The target is the N-acetyltransferase domain of histone acetyltransferase GCN5 from Candida glabrata.

Target sequence: IEFRVVSNDNTRENMMVLTGLKNIFQKQLPKMPKEYIARLVYDRSHLSMAVIRKPLTVVGGITYKPFNKRQFAEIVFCAISSTEQVRGYGAHLMNHLKDYVRNTSDIRYFLTYADNYAIGYFKKQGFTKDITLDKKVWMGYIKDYEGGTLMQCSML

Starting minibinder: MSERIRRRLERVARKYRDSGEISDDFFELLEIAAEANDLQGEDVDNLSDSELIDLIIDAYFLMKQ

Folding the sequences together gives this model.
């Protein structure tokens, strides 16, 4: 099992990884339009940490949008394939992403709109509903949706 | 990719886009998307038009900047 950060960088391998990840999100979010999910996962301003079983089988991941100059990233999609959910990869995935962004950028906050089913997972990953990042920094920059709860993880 | 598959894809793409013309670069992206779904060459022939549209959408956003 490998945790790898990928983007749509015109390489065949990364395009295949993004497609596998996009498929997982589409299966886990059947009420969200397939085209919307594809647009965000393939968008070049987004990055994804993929969970890869060798040779190139994608079993989960997180797609996020970094706002490097604002020191936060928006968690856009997060999922593990249903056949792999019992192995604890969800906590490992988030910890790997935290380590990656802390070591490679000035990002110190994650923001996400969590649906009711995801709130528990995000709480276990250190997210809270208490938004301490100044509203002027993030308001208007992240996508919100009906029924979602805004949550924050501080990595200071 | 066979000429039959190319003509079918161009017909289906016309229903989704204003133009049915599909470049060689776009075909390459479509093949990548198909391979990521464990579809090889002739497997694409067995897809419905709706499933082909899904692959066309993937290729479109892979190309889009």
């Amino acid at each position: 099992i490998e945790f790898r950060v990928v983007s749509n960088d015109n390489t065949r391998e990364n395009m295949m990884v993004l497609t596998g990840l996009k498929n997982i999100f589409q299966k886990q979010l059947p009420k969200m339009p397939k085209e919307y999910i594809a647009r965000l996962v393939y968008d070049r301003s987004h990055l994804s940490m993929a969970v890869i079983r060798k040779p190139l089988t994608v079993v989960g991941g997180i797609t996020y949008k970094p706002f490097n100059k604002r020191q936060f990233a928006e968690i856009v999609f997060c999922a593990i394939s249903s056949t792999e959910q019992v192995r604890g990869y969800g906590a490992h995935l988030m910890n790997h992403l935290k380590d990656y962004v802390r070591n490679t950028s000035d990002i110190r906050y994650f923001l996400t709109y969590a649906d009711n089913y995801a709130i528990g997972y995000f709480k276990k990953q250190g997210f809270t509903k208490d938004i301490t990042l100044d509203k002027k920094v993030w308001m208007g920059y992240i996508k919100d949706y009906e029924g979602g709860t805004l949550m924050q993880c501080s990595m200071l | 990719m066979s000429e039959r598959i190319r003509r079918r894809l161009e017909r289906v793409a016309r229903k989704y886009r204003d133009s049915g013309e599909i470049s060689d670069d776009f075909f390459e992206l479509l093949e990548i998307a198909a391979e990521a779904n464990d579809l090889q060459g002739e497997d694409v022939d067995n897809l419905s038009d709706s499933e082909l549209i899904d692959l066309i959408i993937d290729a479109y956003f892979l190309m889009k900047q």

All structures and changes in binding described here are computational predictions, not experimental observations.

Q: What does Met63→Asp, in the binder's third helix, do to the starting design?

A: The variant scores far below it. Met63 has no steady contact with the target, yet with Asp there the binder cannot be placed reliably. Lost contacts do not explain this, though a new charge near the interface may be unfavorable. The starting design remains the incumbent, the best so far.

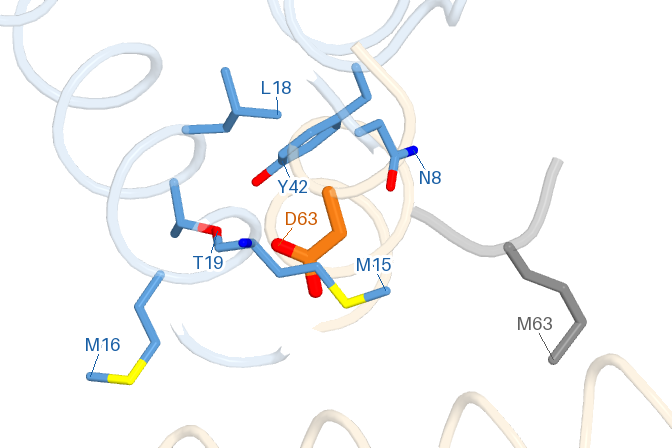
Met63→Asp is laid onto the earlier pose, with the old side chain gray, the new one orange and target residues, including Asn8, Met15 and Tyr42, blue. Throughout, dashed lines are the polar contacts of just the one model drawn; some don't hold up in repeat predictions, and the text doesn't count them.

Q: How does Tyr16→Arg, in the first helix, compare with the incumbent?

A: It scores about level and is not kept. Binder Tyr16 hydrogen-bonds to target Glu35, whereas Arg finds no lasting partner, despite a charge that could suit a glutamate. The hydrogen bond therefore seems to contribute little.

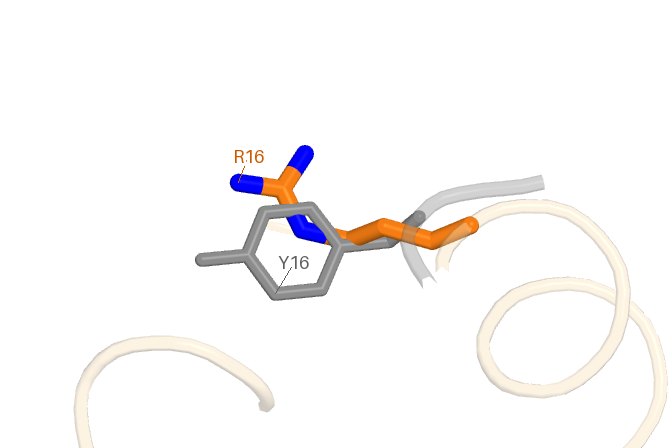
Tyr16→Arg is shown with the old binder laid onto the new pose and no target residue close enough to draw.

Q: What follows from Asn37→His + Asp58→Trp, in the second and third helices?

A: The pair underperforms badly in silico. In the incumbent, Asn37 hydrogen-bonds to target Asn23, while Asp58 forms a salt bridge with target Lys22 and rests against target Tyr42. The variant has no dependable binding geometry. Replacing these polar partners with rings is a plausible cause, but this step cannot apportion the blame.

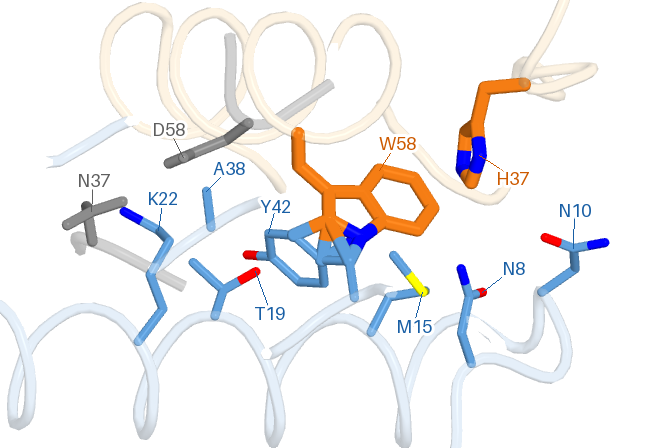
Asn37→His + Asp58→Trp appears with target residues including Thr19, Lys22 and Tyr42.

Q: And Asp58→Leu on its own?

A: It scores below the incumbent, and its position on the target is uncertain. Leu is close to Asp in size but cannot pair with the positive charge of target Lys22. This suggests that the salt bridge matters and that hydrophobic contact is no substitute.

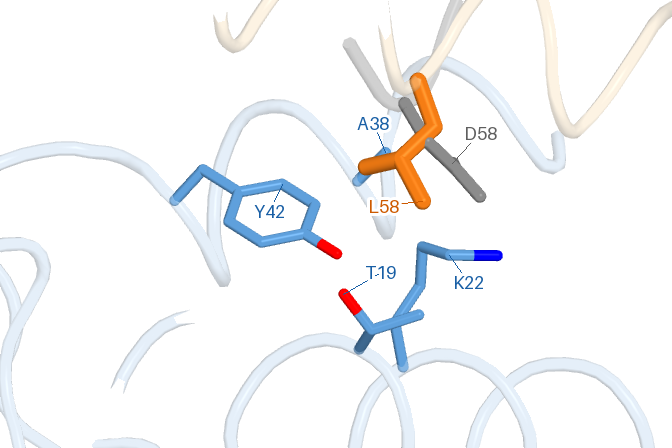
Asp58→Leu is drawn with target Thr19, Lys22, Ala38 and Tyr42.

Q: How does the design fare with Ile53→Asp + Gln65→Asn, in the third helix and the terminal loop?

A: It outperforms the incumbent in silico, and both mutations carry forward. Position 53 makes no steady target contact before or after. Gln65 lies against target Arg44, while the shorter Asn meets target Tyr42 and Asp43 and hydrogen-bonds to Arg44 through its backbone. Elsewhere, binder Lys15 gains a salt bridge to target Glu35, which binder Phe61 stops touching. Neither mutation can be credited alone.

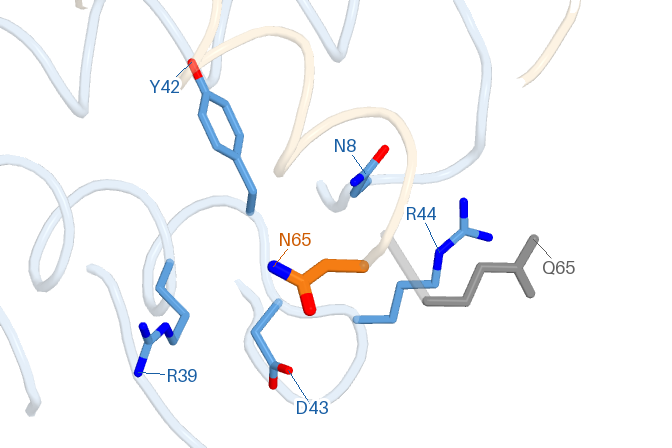
Gln65→Asn is shown with target residues including Tyr42, Asp43 and Arg44.

Q: What is the effect of Ile32→Gly, in the second helix?

A: The design falls far below the incumbent in silico. Ile32 nestles against target Arg12 and Met15, and without its side chain no reliable complex emerges. Gly probably costs both hydrophobic contact and helix stability.

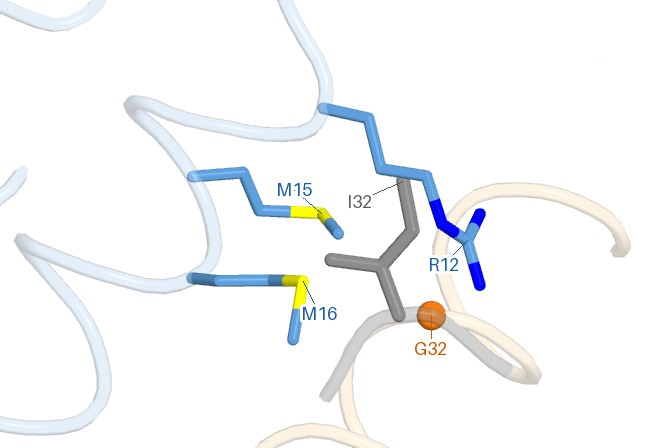
Ile32→Gly is drawn with target Arg12, Met15 and Met16.

Q: Where does Met63→Tyr + Asn65→Tyr, at the binder's C-terminal end, leave the design?

A: It scores below the incumbent. Position 63 only grazes target Arg44 as either residue. Tyr65 trades contact with target Tyr42 and Asp43 for Arg39, while its backbone bonds to Arg44, and binder Phe61 regains target Glu35. The exchange may be a poor one, but the contacts give no clear explanation.

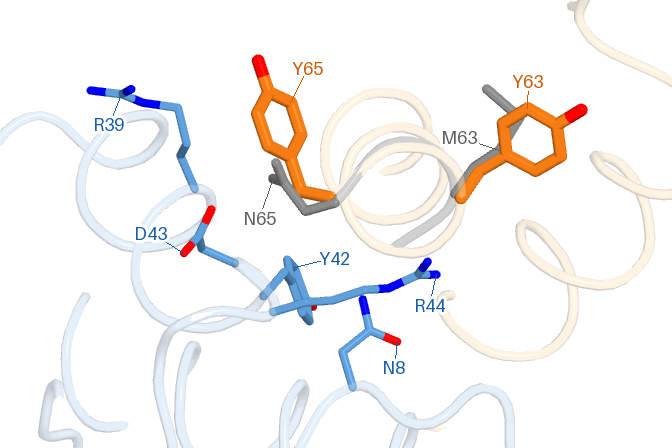
Met63→Tyr + Asn65→Tyr appears with target residues including Arg39, Tyr42 and Arg44.

Q: What about Leu62→Phe + Asn65→Lys, in the same region?

A: This pair scores above the incumbent and replaces it. Leu62 touches target Met15 and Tyr42, and its backbone hydrogen-bonds to Asn8. Phe keeps these interactions and also lies against target Asn8 and Asn10, plausibly because its broad ring fills more of the site.

Lys65 gives up the contacts of Asn and merely brushes target Arg44, which now bonds to the backbone of binder residues 62, 63 and 64. Binder Ile32 also reaches target Met16. This step alone does not separate the two mutations.

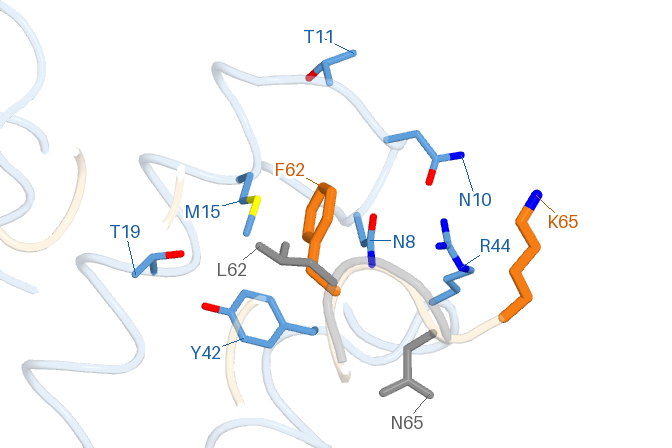
Leu62→Phe + Asn65→Lys is shown with target residues including Asn8, Asn10, Met15, Tyr42 and Arg44.

Q: How does Asp25→Arg, early in the second helix, perform?

A: It outperforms the incumbent in silico and is carried forward. Asp25 has no steady partner on the target, but Arg hydrogen-bonds to both the side chain and the backbone of target Asn10. Its length and its hydrogen-bond donors likely suit this loop. The gain comes even though binder Met63 loses its backbone bond to target Arg44.

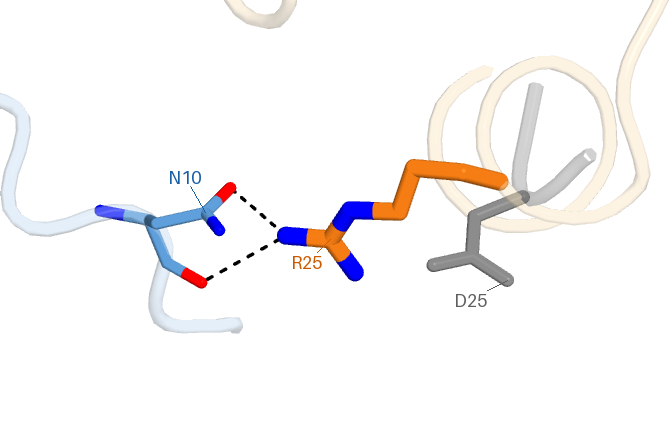
Asp25→Arg is drawn with target Asn10.

Q: What happens with Glu35→Arg + Phe62→Tyr, in the binder's second and third helices?

A: The variant scores far below the incumbent. Binder Glu35 forms a salt bridge with target Arg12, and Arg instead sets like charges side by side. It still touches target Met16, but binder Ile32 and Ala36 no longer do. Tyr62 keeps the ring contacts and adds hydrogen bonds to target Asn8 and the backbone of Asn10 and Thr11, while losing its backbone bond to Arg44. Charge repulsion, the cost of burying a hydroxyl, or both could be responsible.

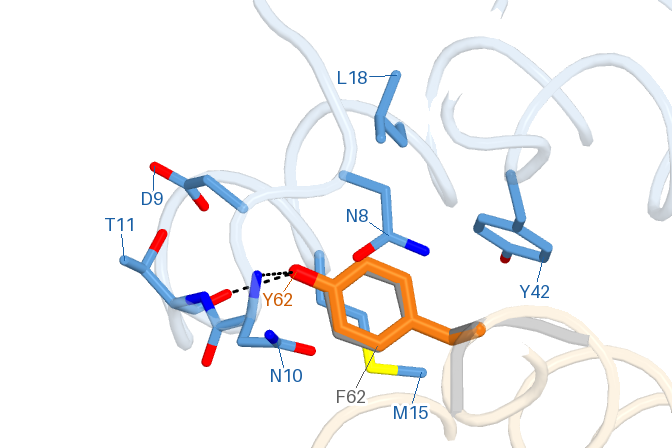
Phe62→Tyr appears with target residues including Asn8, Asn10, Thr11 and Met15.

Q: How does Glu35→Ala + Ala59→Phe, in those same helices, turn out?

A: It underperforms by a wide margin in silico, with no trustworthy placement on the target. Ala cannot maintain the salt bridge from binder Glu35 to target Arg12 and offers target Met16 less surface. Ala59 only skims target Met15, and there may be no room for a ring in its place. The two effects cannot be told apart here.

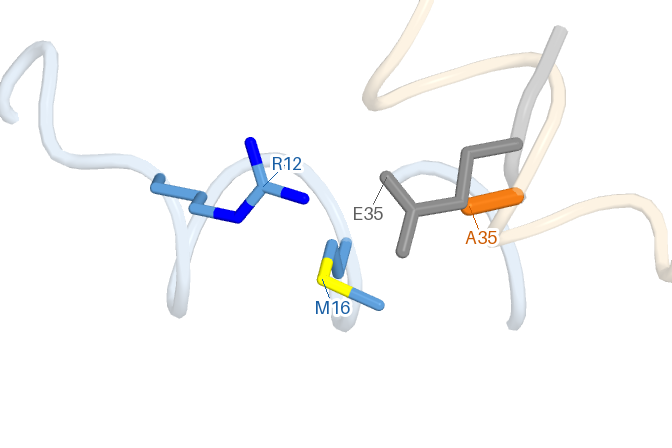
Glu35→Ala is drawn with target Arg12 and Met16.

Q: What comes of Phe61→Trp + Phe62→Val, neighbors in the third helix?

A: The result scores below the incumbent. Trp61 leans on target Arg39 and Tyr42 just as Phe does, so its larger ring finds no new partner. Val62 retains target Met15 and Tyr42 and the backbone hydrogen bonds, but no longer lies against Asn8 and Asn10. That shorter reach is a likely cause, though Trp may contribute.

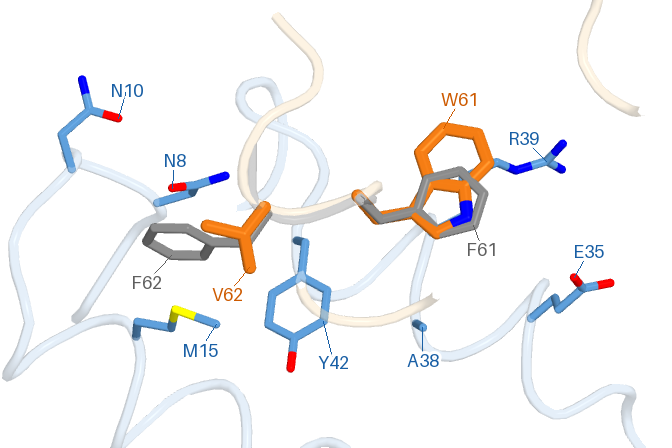
Phe61→Trp + Phe62→Val is shown with target residues including Asn8, Met15, Arg39 and Tyr42.

Q: How does the design respond to Arg25→His + Ala36→Asp, both in the second helix?

A: It scores far below the incumbent, and no well-defined complex is predicted. His is probably too short to reproduce the hydrogen bonds from Arg25 to target Asn10. Ala36 sits against target Met16 and Thr19, where Asp would bring a charge to a largely nonpolar contact. Either change could do the damage.

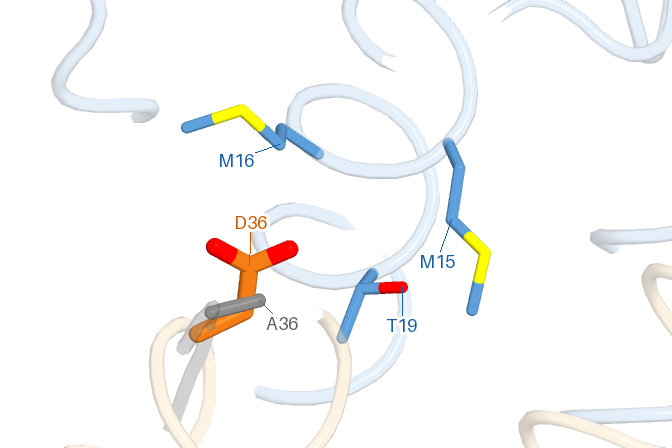
Ala36→Asp is drawn with target Met15, Met16 and Thr19.

Q: What does Phe61→Ser + Phe62→Trp do?

A: It underperforms heavily in silico and leaves the binding arrangement unresolved. Ser lacks the ring that Phe61 lays against target Arg39 and Tyr42. Trp may be too large for the space Phe62 occupies among target Asn8, Asn10, Met15 and Tyr42. Neither mutation is tested separately.

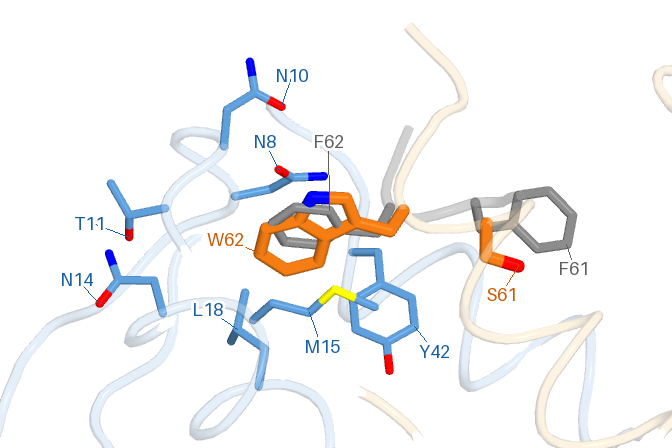
Phe61→Ser + Phe62→Trp appears with target residues including Asn8, Asn10, Met15 and Tyr42.

Q: Where does Ala36→Arg + Asp58→Phe stand against the incumbent?

A: It scores far below, and the binder's position cannot be settled. Arg is long and charged where Ala36 fits against target Met16 and Thr19. Phe58 cannot form the salt bridge to target Lys22, a loss shared with the earlier Trp and Leu variants. That pattern supports a need for the acid, although Arg36 may add its own penalty.

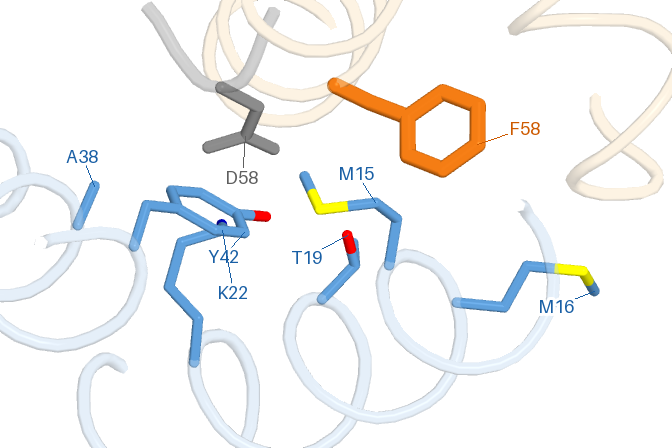
Asp58→Phe is shown with target residues including Thr19, Lys22 and Tyr42.

Q: What happens when Phe62→Leu alone restores the starting residue?

A: The design underperforms the incumbent in silico. Leu keeps target Met15 and Tyr42 and the backbone bonds to Asn8 and Arg44, but loses the ring's contact with Asn8 and Asn10. Binder Arg25 also loses its bond to the backbone of target Asn10. This step isolates the advantage of Phe over Leu and suggests that the ring helps Arg25 engage the same loop.

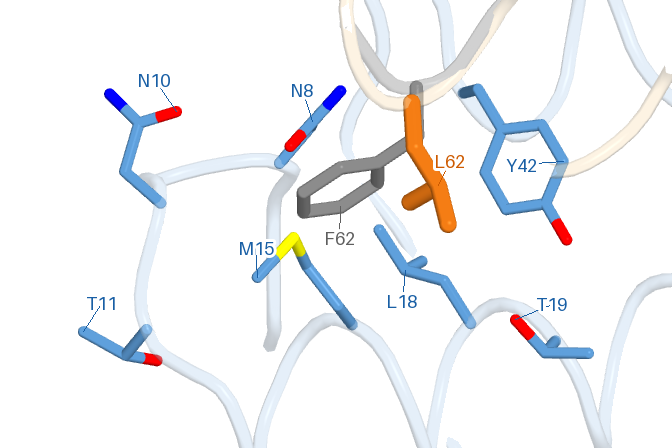
Phe62→Leu is drawn with target residues including Asn8, Asn10, Met15 and Tyr42.

Q: How does Glu35→Phe + Ala36→Val, in the binder's second helix, compare?

A: It scores about the same, so the incumbent stays. Phe35 loses the salt bridge to target Arg12 but still touches Met16, and Val36 keeps the contacts of Ala with target Met16 and Thr19. Binder Phe61 picks up target Ala38, while binder Lys64 loses its backbone bond to target Arg44. The salt bridge thus appears dispensable, at least when nonpolar residues cover this patch.

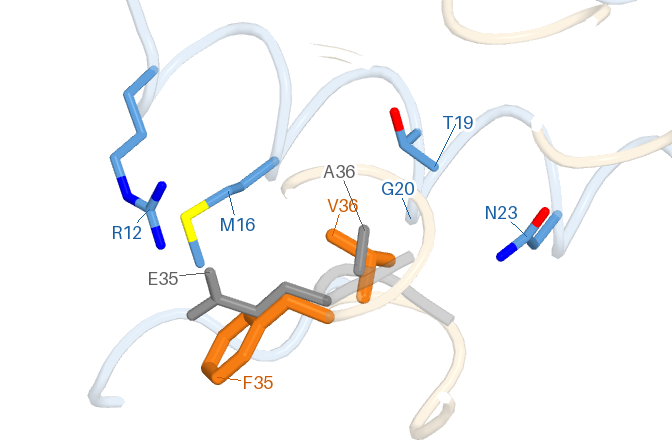
Glu35→Phe + Ala36→Val appears with target residues including Arg12, Met16 and Thr19.

Q: What is the outcome of Tyr16→Ala + Phe62→Tyr?

A: The pair scores far below the incumbent. Ala16 loses the hydrogen bond to target Glu35. Tyr62 keeps the contacts of Phe and again adds bonds to target Asn8 and the backbone of Asn10 and Thr11, and binder Phe61 gains target Ala38.

The contacts alone do not explain so large a drop. Since Arg16 loses the same bond without penalty, suspicion falls on burying the Tyr62 hydroxyl, though Ala16 could also weaken the binder's own fold.

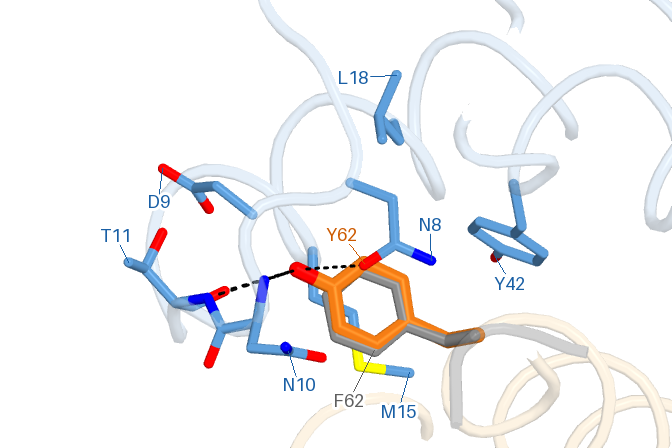
Phe62→Tyr is shown with target residues including Asn8, Asn10, Thr11 and Tyr42.

Q: How does Ile32→Val + Phe62→Leu fare?

A: It underperforms the incumbent in silico. The smaller Val32 still meets target Arg12 and Met15 but not Met16. Leu62 again gives up the ring's contact with target Asn8 and Asn10, and binder Arg25 loses its bond to the Asn10 backbone. Because Leu62 alone already scores below the incumbent, any added cost of Val is unclear.

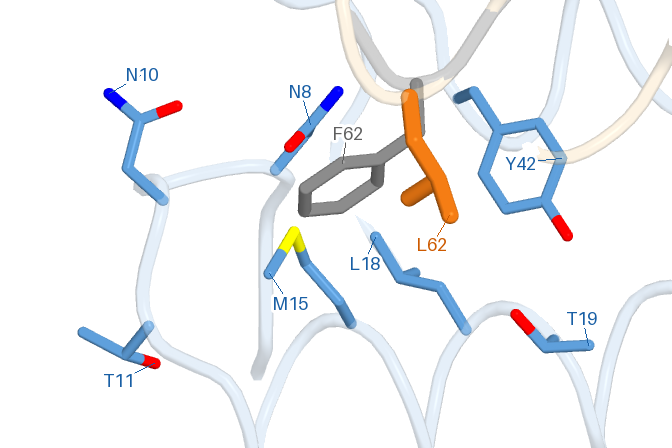
Phe62→Leu appears with target residues including Asn8, Asn10, Met15 and Tyr42.

The best design overall carries Asp25→Arg + Ile53→Asp + Leu62→Phe + Gln65→Lys. It scores far above the starting design, and its interface is predicted with confidence.

Final sequence: MSERIRRRLERVARKYRDSGEISDRFFELLEIAAEANDLQGEDVDNLSDSELDDLIIDAYFFMKK

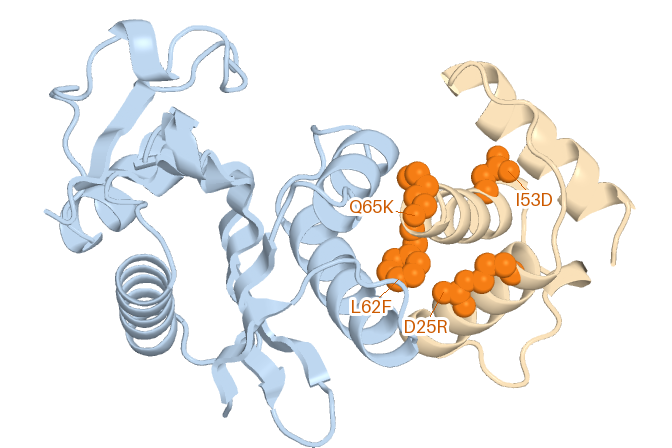
The whole final complex shows the target in pale blue and the binder in pale orange, with side chains that differ from the start as orange spheres.

The predictions favor a binder that covers target Met15, Met16 and Tyr42 with nonpolar side chains from its second and third helices and surrounds them with polar contacts. The clearest preferences are Phe at binder position 62, reaching from Met15 and Tyr42 to the target loop at Asn8 and Asn10; Arg at 25, hydrogen-bonding to that loop; a hydrophobic residue such as Ile at 32; and Asp at 58, paired with target Lys22.

Evidence from paired mutations is less direct, but points to an aromatic ring at binder position 61, against target Arg39 and Tyr42, and a small nonpolar residue at 36. Binder position 35 accepts Glu, or Phe alongside Val36, and position 16 accepts Arg as well as Tyr.

The predictions disfavor Gly at binder position 32, Asp at 63, Leu in place of Phe at 62, and hydrophobic replacements for Asp58. With less certainty, they also argue against Val, Tyr or Trp at 62, a charge at 36, a bulky ring at 59 and a positive charge facing target Arg12. Extra hydrogen bonds do not by themselves ensure stronger predicted binding, as both Tyr62 variants show.